# Mutating a minibinder against single-stranded DNA-binding protein

Target, single-stranded DNA-binding protein: MALNKVMIIGRLGADPEMRYTANGSAVTEFRVAAGETYTDRGGQRQERTEWFRVVVYERLAEICAQHLTKGRQVYVEGRLQTRSWDGQDGQKHYMTEVIARTVEFLGSARDGGTSDSFDAGAPVGADGAGDIEPDDLPF

Starting minibinder: GGIVIIDVELRGGRLTVRIRSDEDSRRARAFAREAVELLALEAAGAPDGESHIRLVFPADLSDETFRRVMRIMRRHLREARRRQ

This is the structural model for those sequences.
């Protein structure tokens, strides 16, 4: 069985939009932005943002619509799916979406403290694995 | 800064890890290690299949968010091990 999984951390660009299918099942859609500003070679501030359309079904859709708002940070996990439909111009249209299986609502407690847990092995794994440089990976 | 993208792919028995971004490589490596383990567990039942995990996150992730997401990934690893 092949695995195709996408995991995204980002912020909602607008409030979610919930709708219902013909069968009465809830569907919620929202866009998640990942990225920030950077300074290019010429000294100009640039903005690079990757946008992900997220679709959530049924009970999770209701929860997301009730609790998520513009600017909220989320962790989204799901799979990519391309859907198609016929446009009013008679041409087929395609859209790639993340079909979410998991959405965690992230918040921040802004206390400004410094923590050594960034470098600790415990959050990385129970096996006590230390830091690994990309060229040190076994594969 | 900007975006960190990690791709872990298993194809034809070859495992490939690609990390786009040089910011905070320790965090990127931590996520990559968990993703590799998860992919290995989930792909064990399909040796001829292709498997892929992509992680996308902002380069300026807070300590709290990083630890919380690591906790989420470890929960998925436990669930994947239970299915083995």
């Amino acid at each position: 069985m092949a695995l195709n999984k996408v995991m995204i951390i980002g912020r909602l660009g607008a409030d979610p939009e919930m709708r219902y299918t013909a069968n009465g099942s809830a569907v919620t859609e929202f866009r998640v932005a990942a990225g920030e500003t950077y300074t290019d070679r010429g000294g100009q501030r640039q903005e690079r943002t990757e946008w992900f359309r997220v679709v959530v079904y049924e009970r999770l859709a209701e929860i997301c619509a009730q609790h998520l708002t513009k600017g909220r940070q989320v962790y989204v996990e799901g799979r990519l799916q391309t859907r198609s439909w016929d446009g009013q111009d008679g041409q087929k249209h395609y859209m790639t979406e993340v079909i979410a299986r998991t959405v965690e609502f992230l918040g921040s407690a802004r206390d400004g403290g410094t923590s050594d847990s960034f470098d600790a092995g415990a959050p990385v794994g129970a096996d006590g694995a230390g830091d690994i440089e990309p060229d040190d990976l076994p594969f | 800064g900007g975006i960190v993208i990690i791709d872990v792919e298993l194809r034809g028995g070859r495992l490939t890890v690609r990390i786009r971004s040089d910011e905070d490589s320790r965090r990127a490596r931590a996520f990559a290690r968990e993703a590799v383990e998860l992919l290995a567990l989930e792909a064990a039942g399909a040796p001829d299949g292709e498997s892929h995990i992509r992680l996308v996150f902002p380069a300026d992730l807070s300590d709290e968010t990083f630890r919380r997401v690591m906790r989420i990934m470890r929960r998925h690893l436990r669930e994947a091990r239970r299915r083995q």

Nothing here is measured in a lab: the structures are predicted, and every outcome is judged from the computed interface.

## 1. R33Y+R54L+R74K

What happens when arginines in the binder's first helix, third strand and second helix become tyrosine, leucine and lysine?

Result: Predicted affinity stays about level, and the starting design remains the incumbent. Binder positions 33 and 74 have no steady contact with the target before or after. Position 54 keeps its backbone hydrogen bonds to target K5 and M7, as expected of strand pairing that runs through the main chain. The leucine adds contact with target V6, but the binder shifts, its I53 leaves target M7, and its R75 loses a salt bridge to target E104. These changes may cancel out.

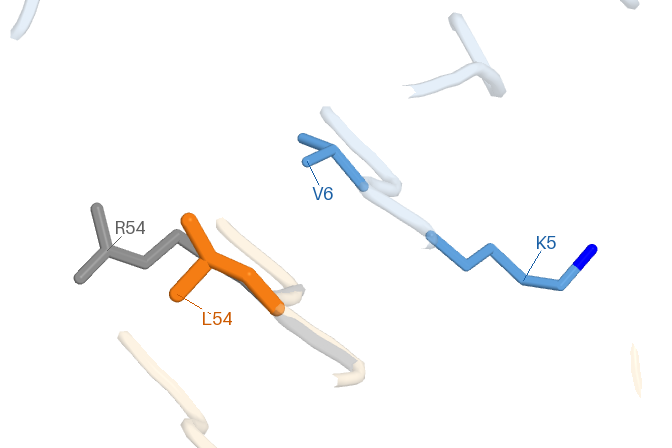
R54L beside target K5 and V6, with the old binder laid onto the new pose, the old side chain in gray, the new in orange and target residues in blue. Each close-up shows one of several predicted models, with close polar atoms joined by dashes; a bond that most other predictions lack is treated as absent in the text.

## 2. H76E

What does glutamate do in place of a histidine in the binder's second helix?

Result: The modelled interaction gets stronger, and this mutant becomes the incumbent. The histidine lay against target E77 and hydrogen-bonded to it. The glutamate still touches E77 but gives up that bond and brings two negative charges together, which is normally unfavorable. The pose also shifts, taking binder I53 off target M7. These contacts do not explain the gain.

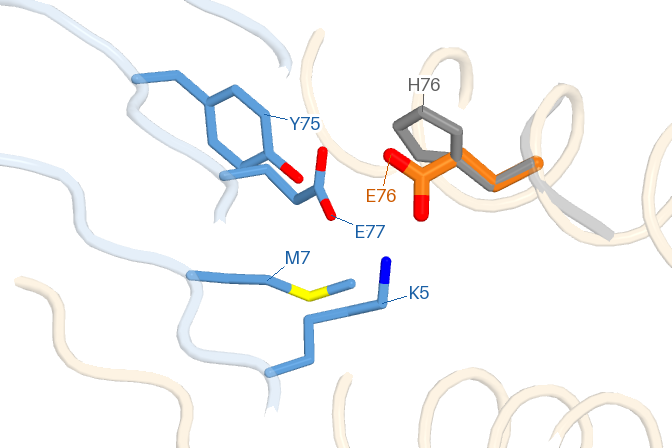
H76E among target K5, M7, Y75 and E77, with the old binder laid onto the new pose.

## 3. L39E+L55Y+R71Y

How does the binder respond to a glutamate in its first helix and tyrosines in its third strand and second helix?

Result: The predicted loss is large, and the incumbent stays. The mutant cannot be placed reliably on the target, so only the old contacts offer clues. Binder L39 grazed target L3, binder L55 rested against target M7, and binder R71 had no lasting partner. A charge near leucine or a bulky ring beside methionine could disturb this hydrophobic region, but no mutation can be singled out.

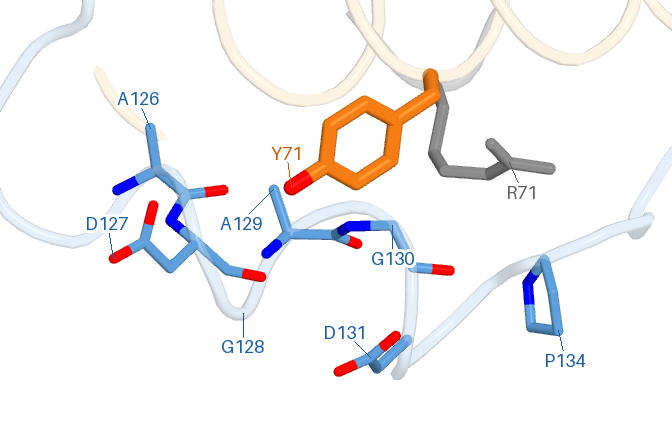
R71Y near target residues including A126, D127 and D131, with the mutant laid onto the earlier design's pose.

## 4. L55Y+D60Y+R68K

What if L55Y is combined with a loop tyrosine and a lysine in the second helix?

Result: The modelled interface deteriorates sharply, so the mutant is dropped. Binder Y55 still meets target M7, and position 60 has no steady contact in either form. Binder R68 lay against target E104 and L106, with a salt bridge to E104 and a hydrogen bond to target S117. In the shifted pose, the lysine keeps L106 and bonds to the backbone of target F105, but loses E104 and S117.

Lysine preserves the charge without arginine's broad hydrogen-bonding tip, which may matter here. L55Y is also a suspect, having now appeared in two large losses.

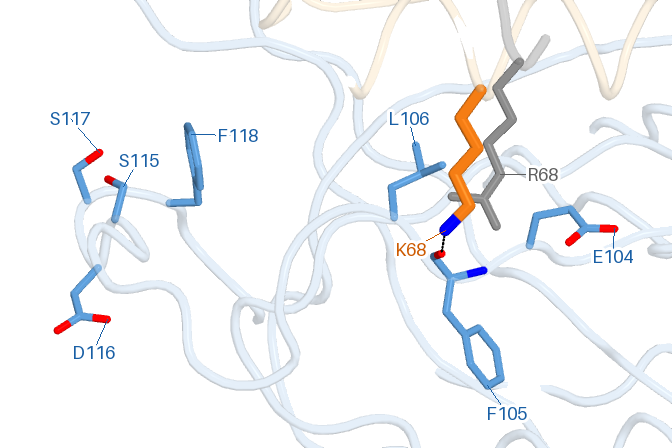
R68K with target residues including E104, F105, L106 and S117.

## 5. E42D+F66Y+R75Y

What follows from a shorter acid in the first helix and two tyrosines in the second?

Result: Predicted affinity decreases, and the incumbent is kept. Binder E42 only brushed target L3 and K5, and the shorter aspartate has no steady contact. Neither do binder positions 66 and 75, before or after mutation. The pose moves and binder E76 slips off target E77. Reduced reach at position 42 may contribute, though the contacts explain little.

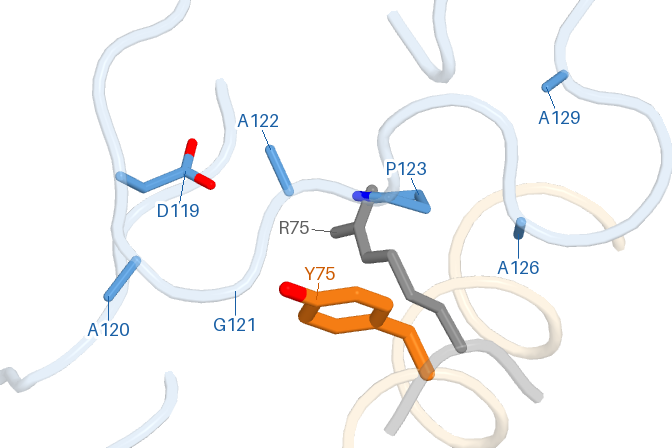
R75Y near target residues including D119, A120 and P123.

## 6. I3L

How does swapping isoleucine for its isomer in the binder's first strand play out?

Result: The modelled interface improves, making this the new incumbent. The isoleucine touched target A34 and G35, while the leucine keeps only A34. As the binder resettles, its E76 trades contact with target E77 for a hydrogen bond to target Y75. Leucine branches farther from the backbone, so it may allow a better overall seating even though it touches less.

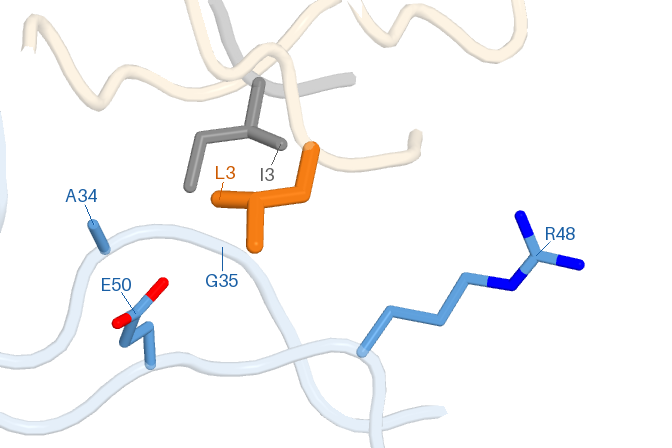
I3L with target A34, G35, R48 and E50.

## 7. A46D+L55I+E76R

What comes of a loop aspartate, an isoleucine in the third strand and a charge reversal in the second helix?

Result: The modelled interaction is about as strong as before, and the incumbent holds. Binder R76 replaces the hydrogen bond to target Y75 with salt bridges to target E77 and D119 and a hydrogen bond to target T102. However, it also sits near the positive target K5, which loses its salt bridge to binder E42 in the shifted pose.

Binder D46 only skims target M1 and A2, where alanine sat against M1, and binder I55 keeps target M7. The new charge pairs may be offset by these losses.

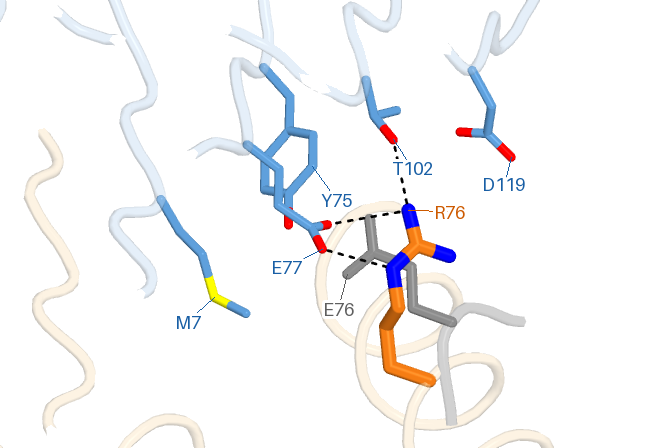
E76R with target M7, Y75, E77, T102 and D119.

## 8. A46F

What does an aromatic ring do at the same loop position?

Result: There is no clear predicted gain or loss, so A46F is not carried forward. The phenylalanine extends alanine's contact with target M1 to target L3, and binder E50 gains a backbone hydrogen bond to that leucine. The accompanying shift takes binder L61 off target I9, so a better fit at one end of the interface may be paid for at the other.

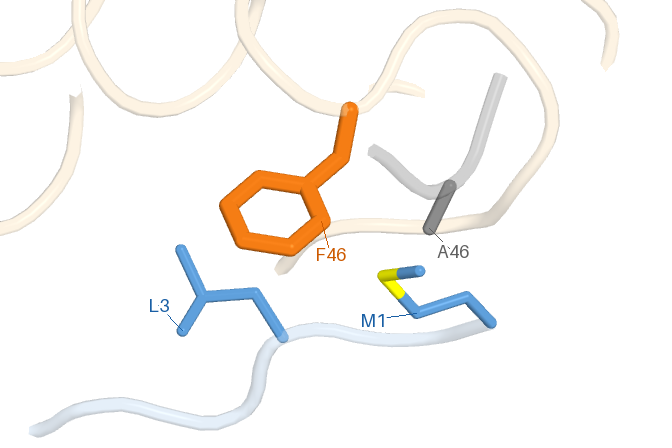
A46F beside target M1 and L3, with the old binder laid onto the new pose.

## 9. S51H+I53L+L55M

What happens when alternating residues along the binder's third strand change together?

Result: Predicted affinity increases, and all three mutations enter the incumbent. Binder H51 keeps serine's contact and backbone-directed hydrogen bond with target L3, and adds target A2. Position 53 moves from target L3 and K5 to K5 and M7, while binder M55 stays on M7.

Elsewhere, binder F31 meets target I9, binder L39 meets target L3, and binder E42 forms a salt bridge with target R101, although binder R54 leaves target V6. Leucine and flexible methionine may fit around M7 in a way that lets the first helix engage, but this mutant cannot divide the credit.

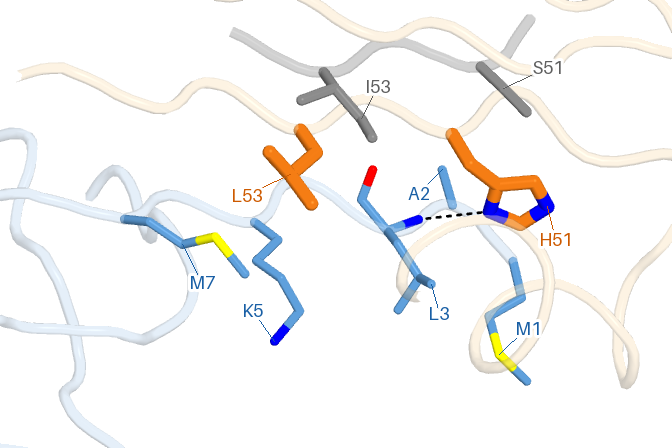
I53L and S51H with target M1, A2, L3, K5 and M7.

## 10. F31V

What is the effect of trading a first-helix phenylalanine for valine?

Result: The modelled interaction gets much weaker, and the incumbent stands. The ring reached target I9, whereas valine has no steady target contact. The binder shifts, its V69 and E76 lose their contact and hydrogen bond with target Y75, and target R101 pairs with binder E76 instead of E42. This lone mutation suggests that a large hydrophobic side chain at position 31 both covers I9 and steadies the wider interface.

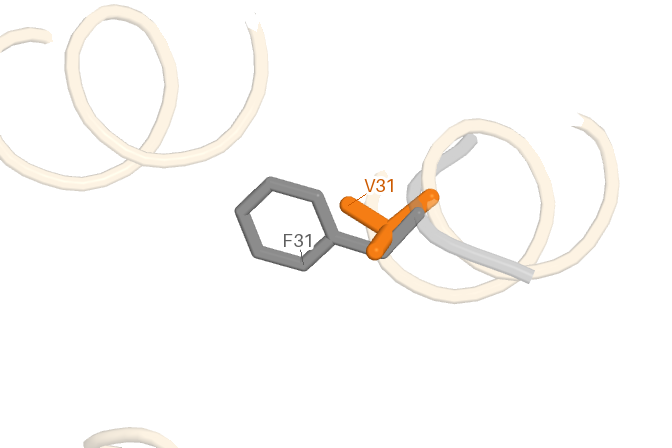
F31V, with the old binder laid onto the new pose and no target residue close enough to be drawn.

## 11. L53S+F57I+V69I

How do two smaller side chains in the third strand and a larger one in the second helix fare?

Result: Predicted affinity decreases steeply, and the mutations are discarded. Binder S53 only grazes target K5 and M7, which leucine rested against. Binder I57 still touches target I9, and binder I69 keeps target I9 and Y75 but loses L106.

The shifted pose adds some contacts, including binder L39 with target M7, yet separates binder F31 from target I9 and binder E42 from target R101. A small polar serine probably covers the hydrophobic M7 poorly, though either isoleucine could also be responsible.

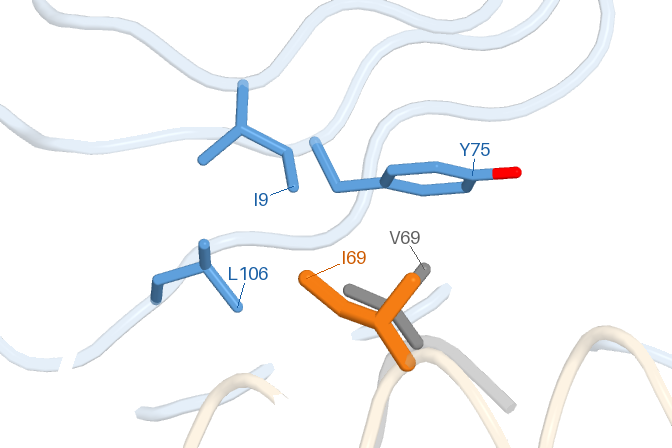
V69I with target I9, Y75 and L106.

## 12. P58Y+I72L+E76D

What if a third-strand proline becomes tyrosine, alongside two conservative swaps in the second helix?

Result: A large predicted loss leaves the incumbent in place. Binder P58 lay against target I9, while the tyrosine lies against target G35 and E36 instead. Binder L72 retains isoleucine's contacts with target Y75 and E104. The shorter D76 loses both contact and hydrogen bond with target Y75 but remains near the like-charged target E77.

Binder R68 gains some contacts, but the salt bridges from binder E42 to target R101 and from binder R75 to target E104 disappear. Uncovering I9 and letting go of Y75 are both plausible causes.

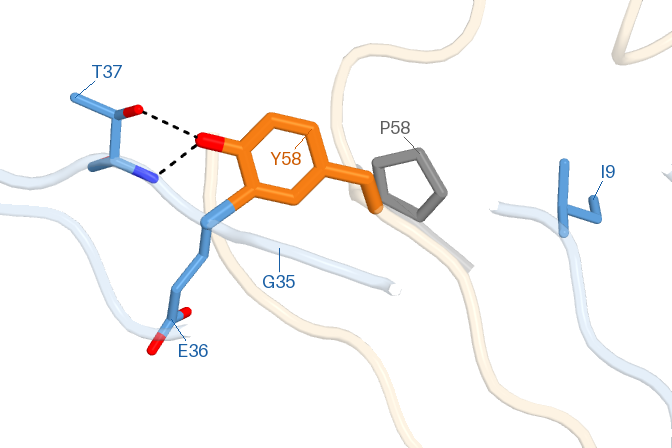
P58Y with target I9, G35, E36 and T37.

## 13. R78K

How does lysine compare with arginine late in the binder's second helix?

Result: The modelled interface is essentially unchanged, as is the incumbent. Neither side chain holds a contact with the target, and the charge is conserved, so there is probably little to disturb.

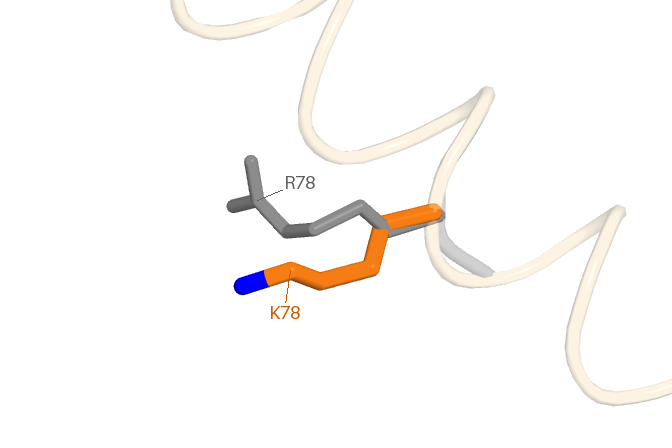
R78K, with the old binder laid onto the new pose and no target residue near enough to show.

## 14. E79D

What does shortening the neighboring glutamate do?

Result: Predicted affinity holds steady, and E79D is not adopted. Binder E79 sat near the like-charged target D119, and aspartate withdraws without finding another partner. That repulsion seems to cost little, perhaps because water screens it.

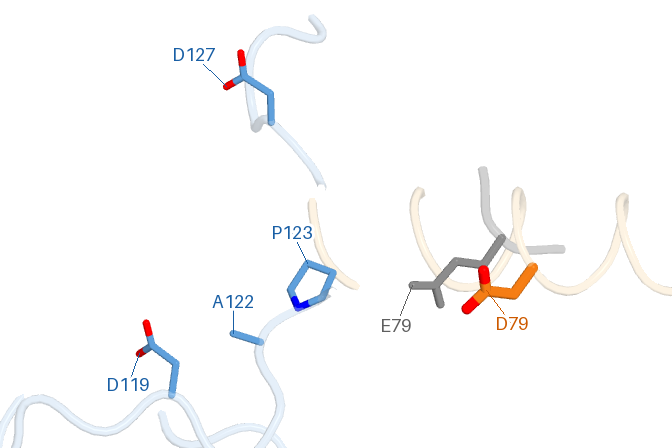
E79D near target D119, A122, P123 and D127.

## 15. H51S

What happens when position 51 in the third strand returns to serine?

Result: The modelled interaction remains much the same, and the incumbent keeps its histidine. Serine gives up target A2 but still touches target L3 and hydrogen-bonds to its backbone. The A2 contact therefore appears dispensable, and the gain in mutant 9 probably comes from I53L, L55M or both.

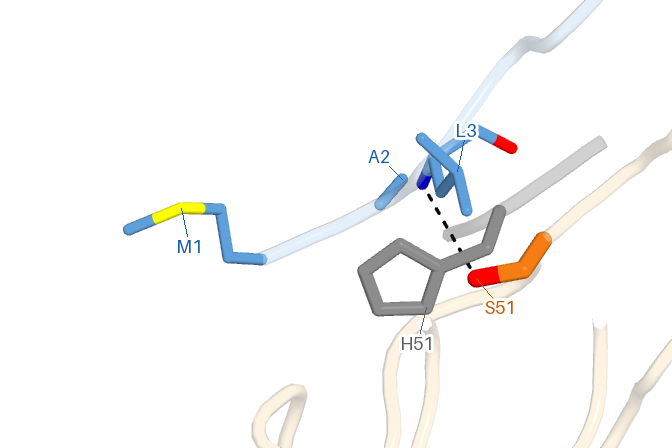
H51S with target M1, A2 and L3.

## 16. V69M

How does methionine perform in place of a second-helix valine?

Result: The modelled interface deteriorates greatly, and the incumbent is retained. Binder V69 nestled among target I9, Y75 and L106, and methionine loses L106. In the new pose, binder F31 leaves target I9, and binder E42 touches target L3 but loses its salt bridges to target K5 and R101.

Mutant 11, which carries V69I, also loses the L106, F31 and R101 contacts. The space seems to suit valine, with larger side chains pushing the binder out of position.

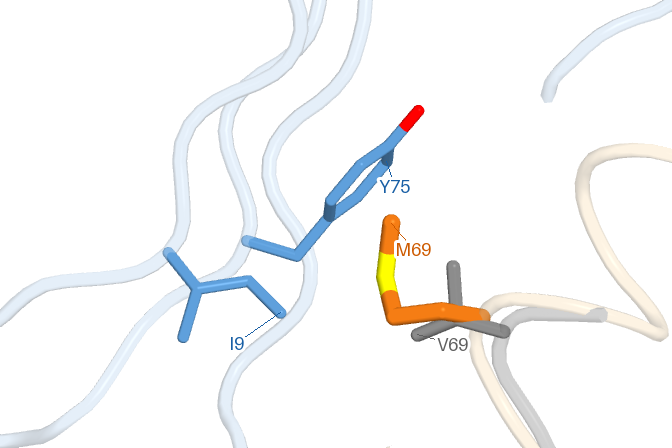
V69M beside target I9 and Y75, with the old binder laid onto the new pose.

## 17. E50R+H51F+F57E

What results from an arginine, a phenylalanine and a glutamate in the third strand?

Result: The predicted loss is severe, with no dependable placement on the target, and the incumbent stays. Binder E50 only brushed the target's N-terminus. Phenylalanine at binder position 51 cannot make the side-chain hydrogen bond that serine or histidine can offer the backbone of target L3. F57E puts a charge where a ring covered target I9. Either change could be costly, but their effects cannot be separated.

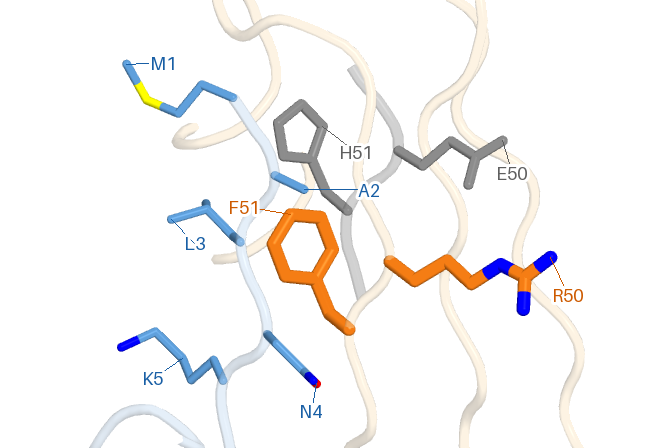
H51F and E50R near target M1, A2, L3, N4 and K5, with the mutant laid onto the earlier design's pose.

## What the predictions favor

The best design is mutant 9, carrying I3L+S51H+I53L+L55M+H76E. Its modelled interface is confidently placed and far improved over the start.

Final sequence: GGLVIIDVELRGGRLTVRIRSDEDSRRARAFAREAVELLALEAAGAPDGEHHLRMVFPADLSDETFRRVMRIMRRELREARRRQ

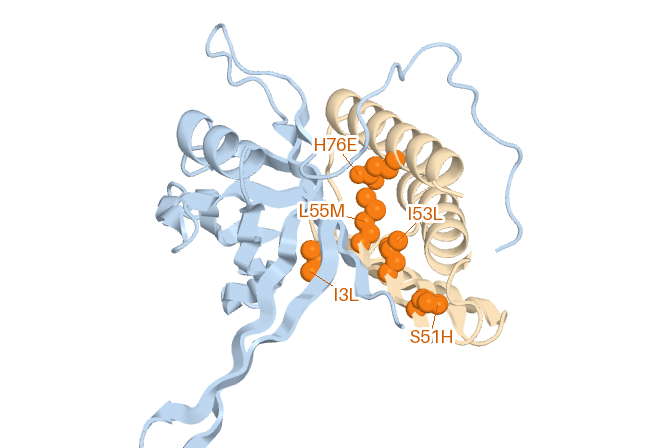
The whole final complex, with the target in pale blue, the binder in pale orange and side chains that differ from the start as orange spheres.

The favored binder pairs its third strand with the target, through backbone hydrogen bonds from binder H52, R54 and V56 to target L3, K5, M7 and I9. Hydrophobic side chains cover this pairing. Binder L53 and M55 meet target M7, while binder F31, F57, P58, L61 and V69 surround target I9. The clearest preferences, from single mutations, are phenylalanine over valine at binder position 31, valine over methionine at 69, and leucine over isoleucine at 3, beside target A34.

Around this core, the predictions favor long polar side chains. Binder E42 reaches target K5 and R101, and binder R68 and R75 pair with target E104, though none is mutated alone. Binder position 76 does better with glutamate than histidine, and arginine is tolerated there in combination. Position 51 accepts serine or histidine, both able to bond to the target backbone, while A46F, R78K and E79D make little difference.

The predictions argue against shrinking binder position 31 or enlarging 69. Less certainly, because they come only in combinations, they disfavor tyrosine at 55 or 58, serine at 53, a charge at 39 or 57, and shortened side chains at 42, 68 or 76. Extra contacts alone do not bring a predicted gain, and the favored design is the one that keeps target M7 and I9 covered with the surrounding salt bridges intact.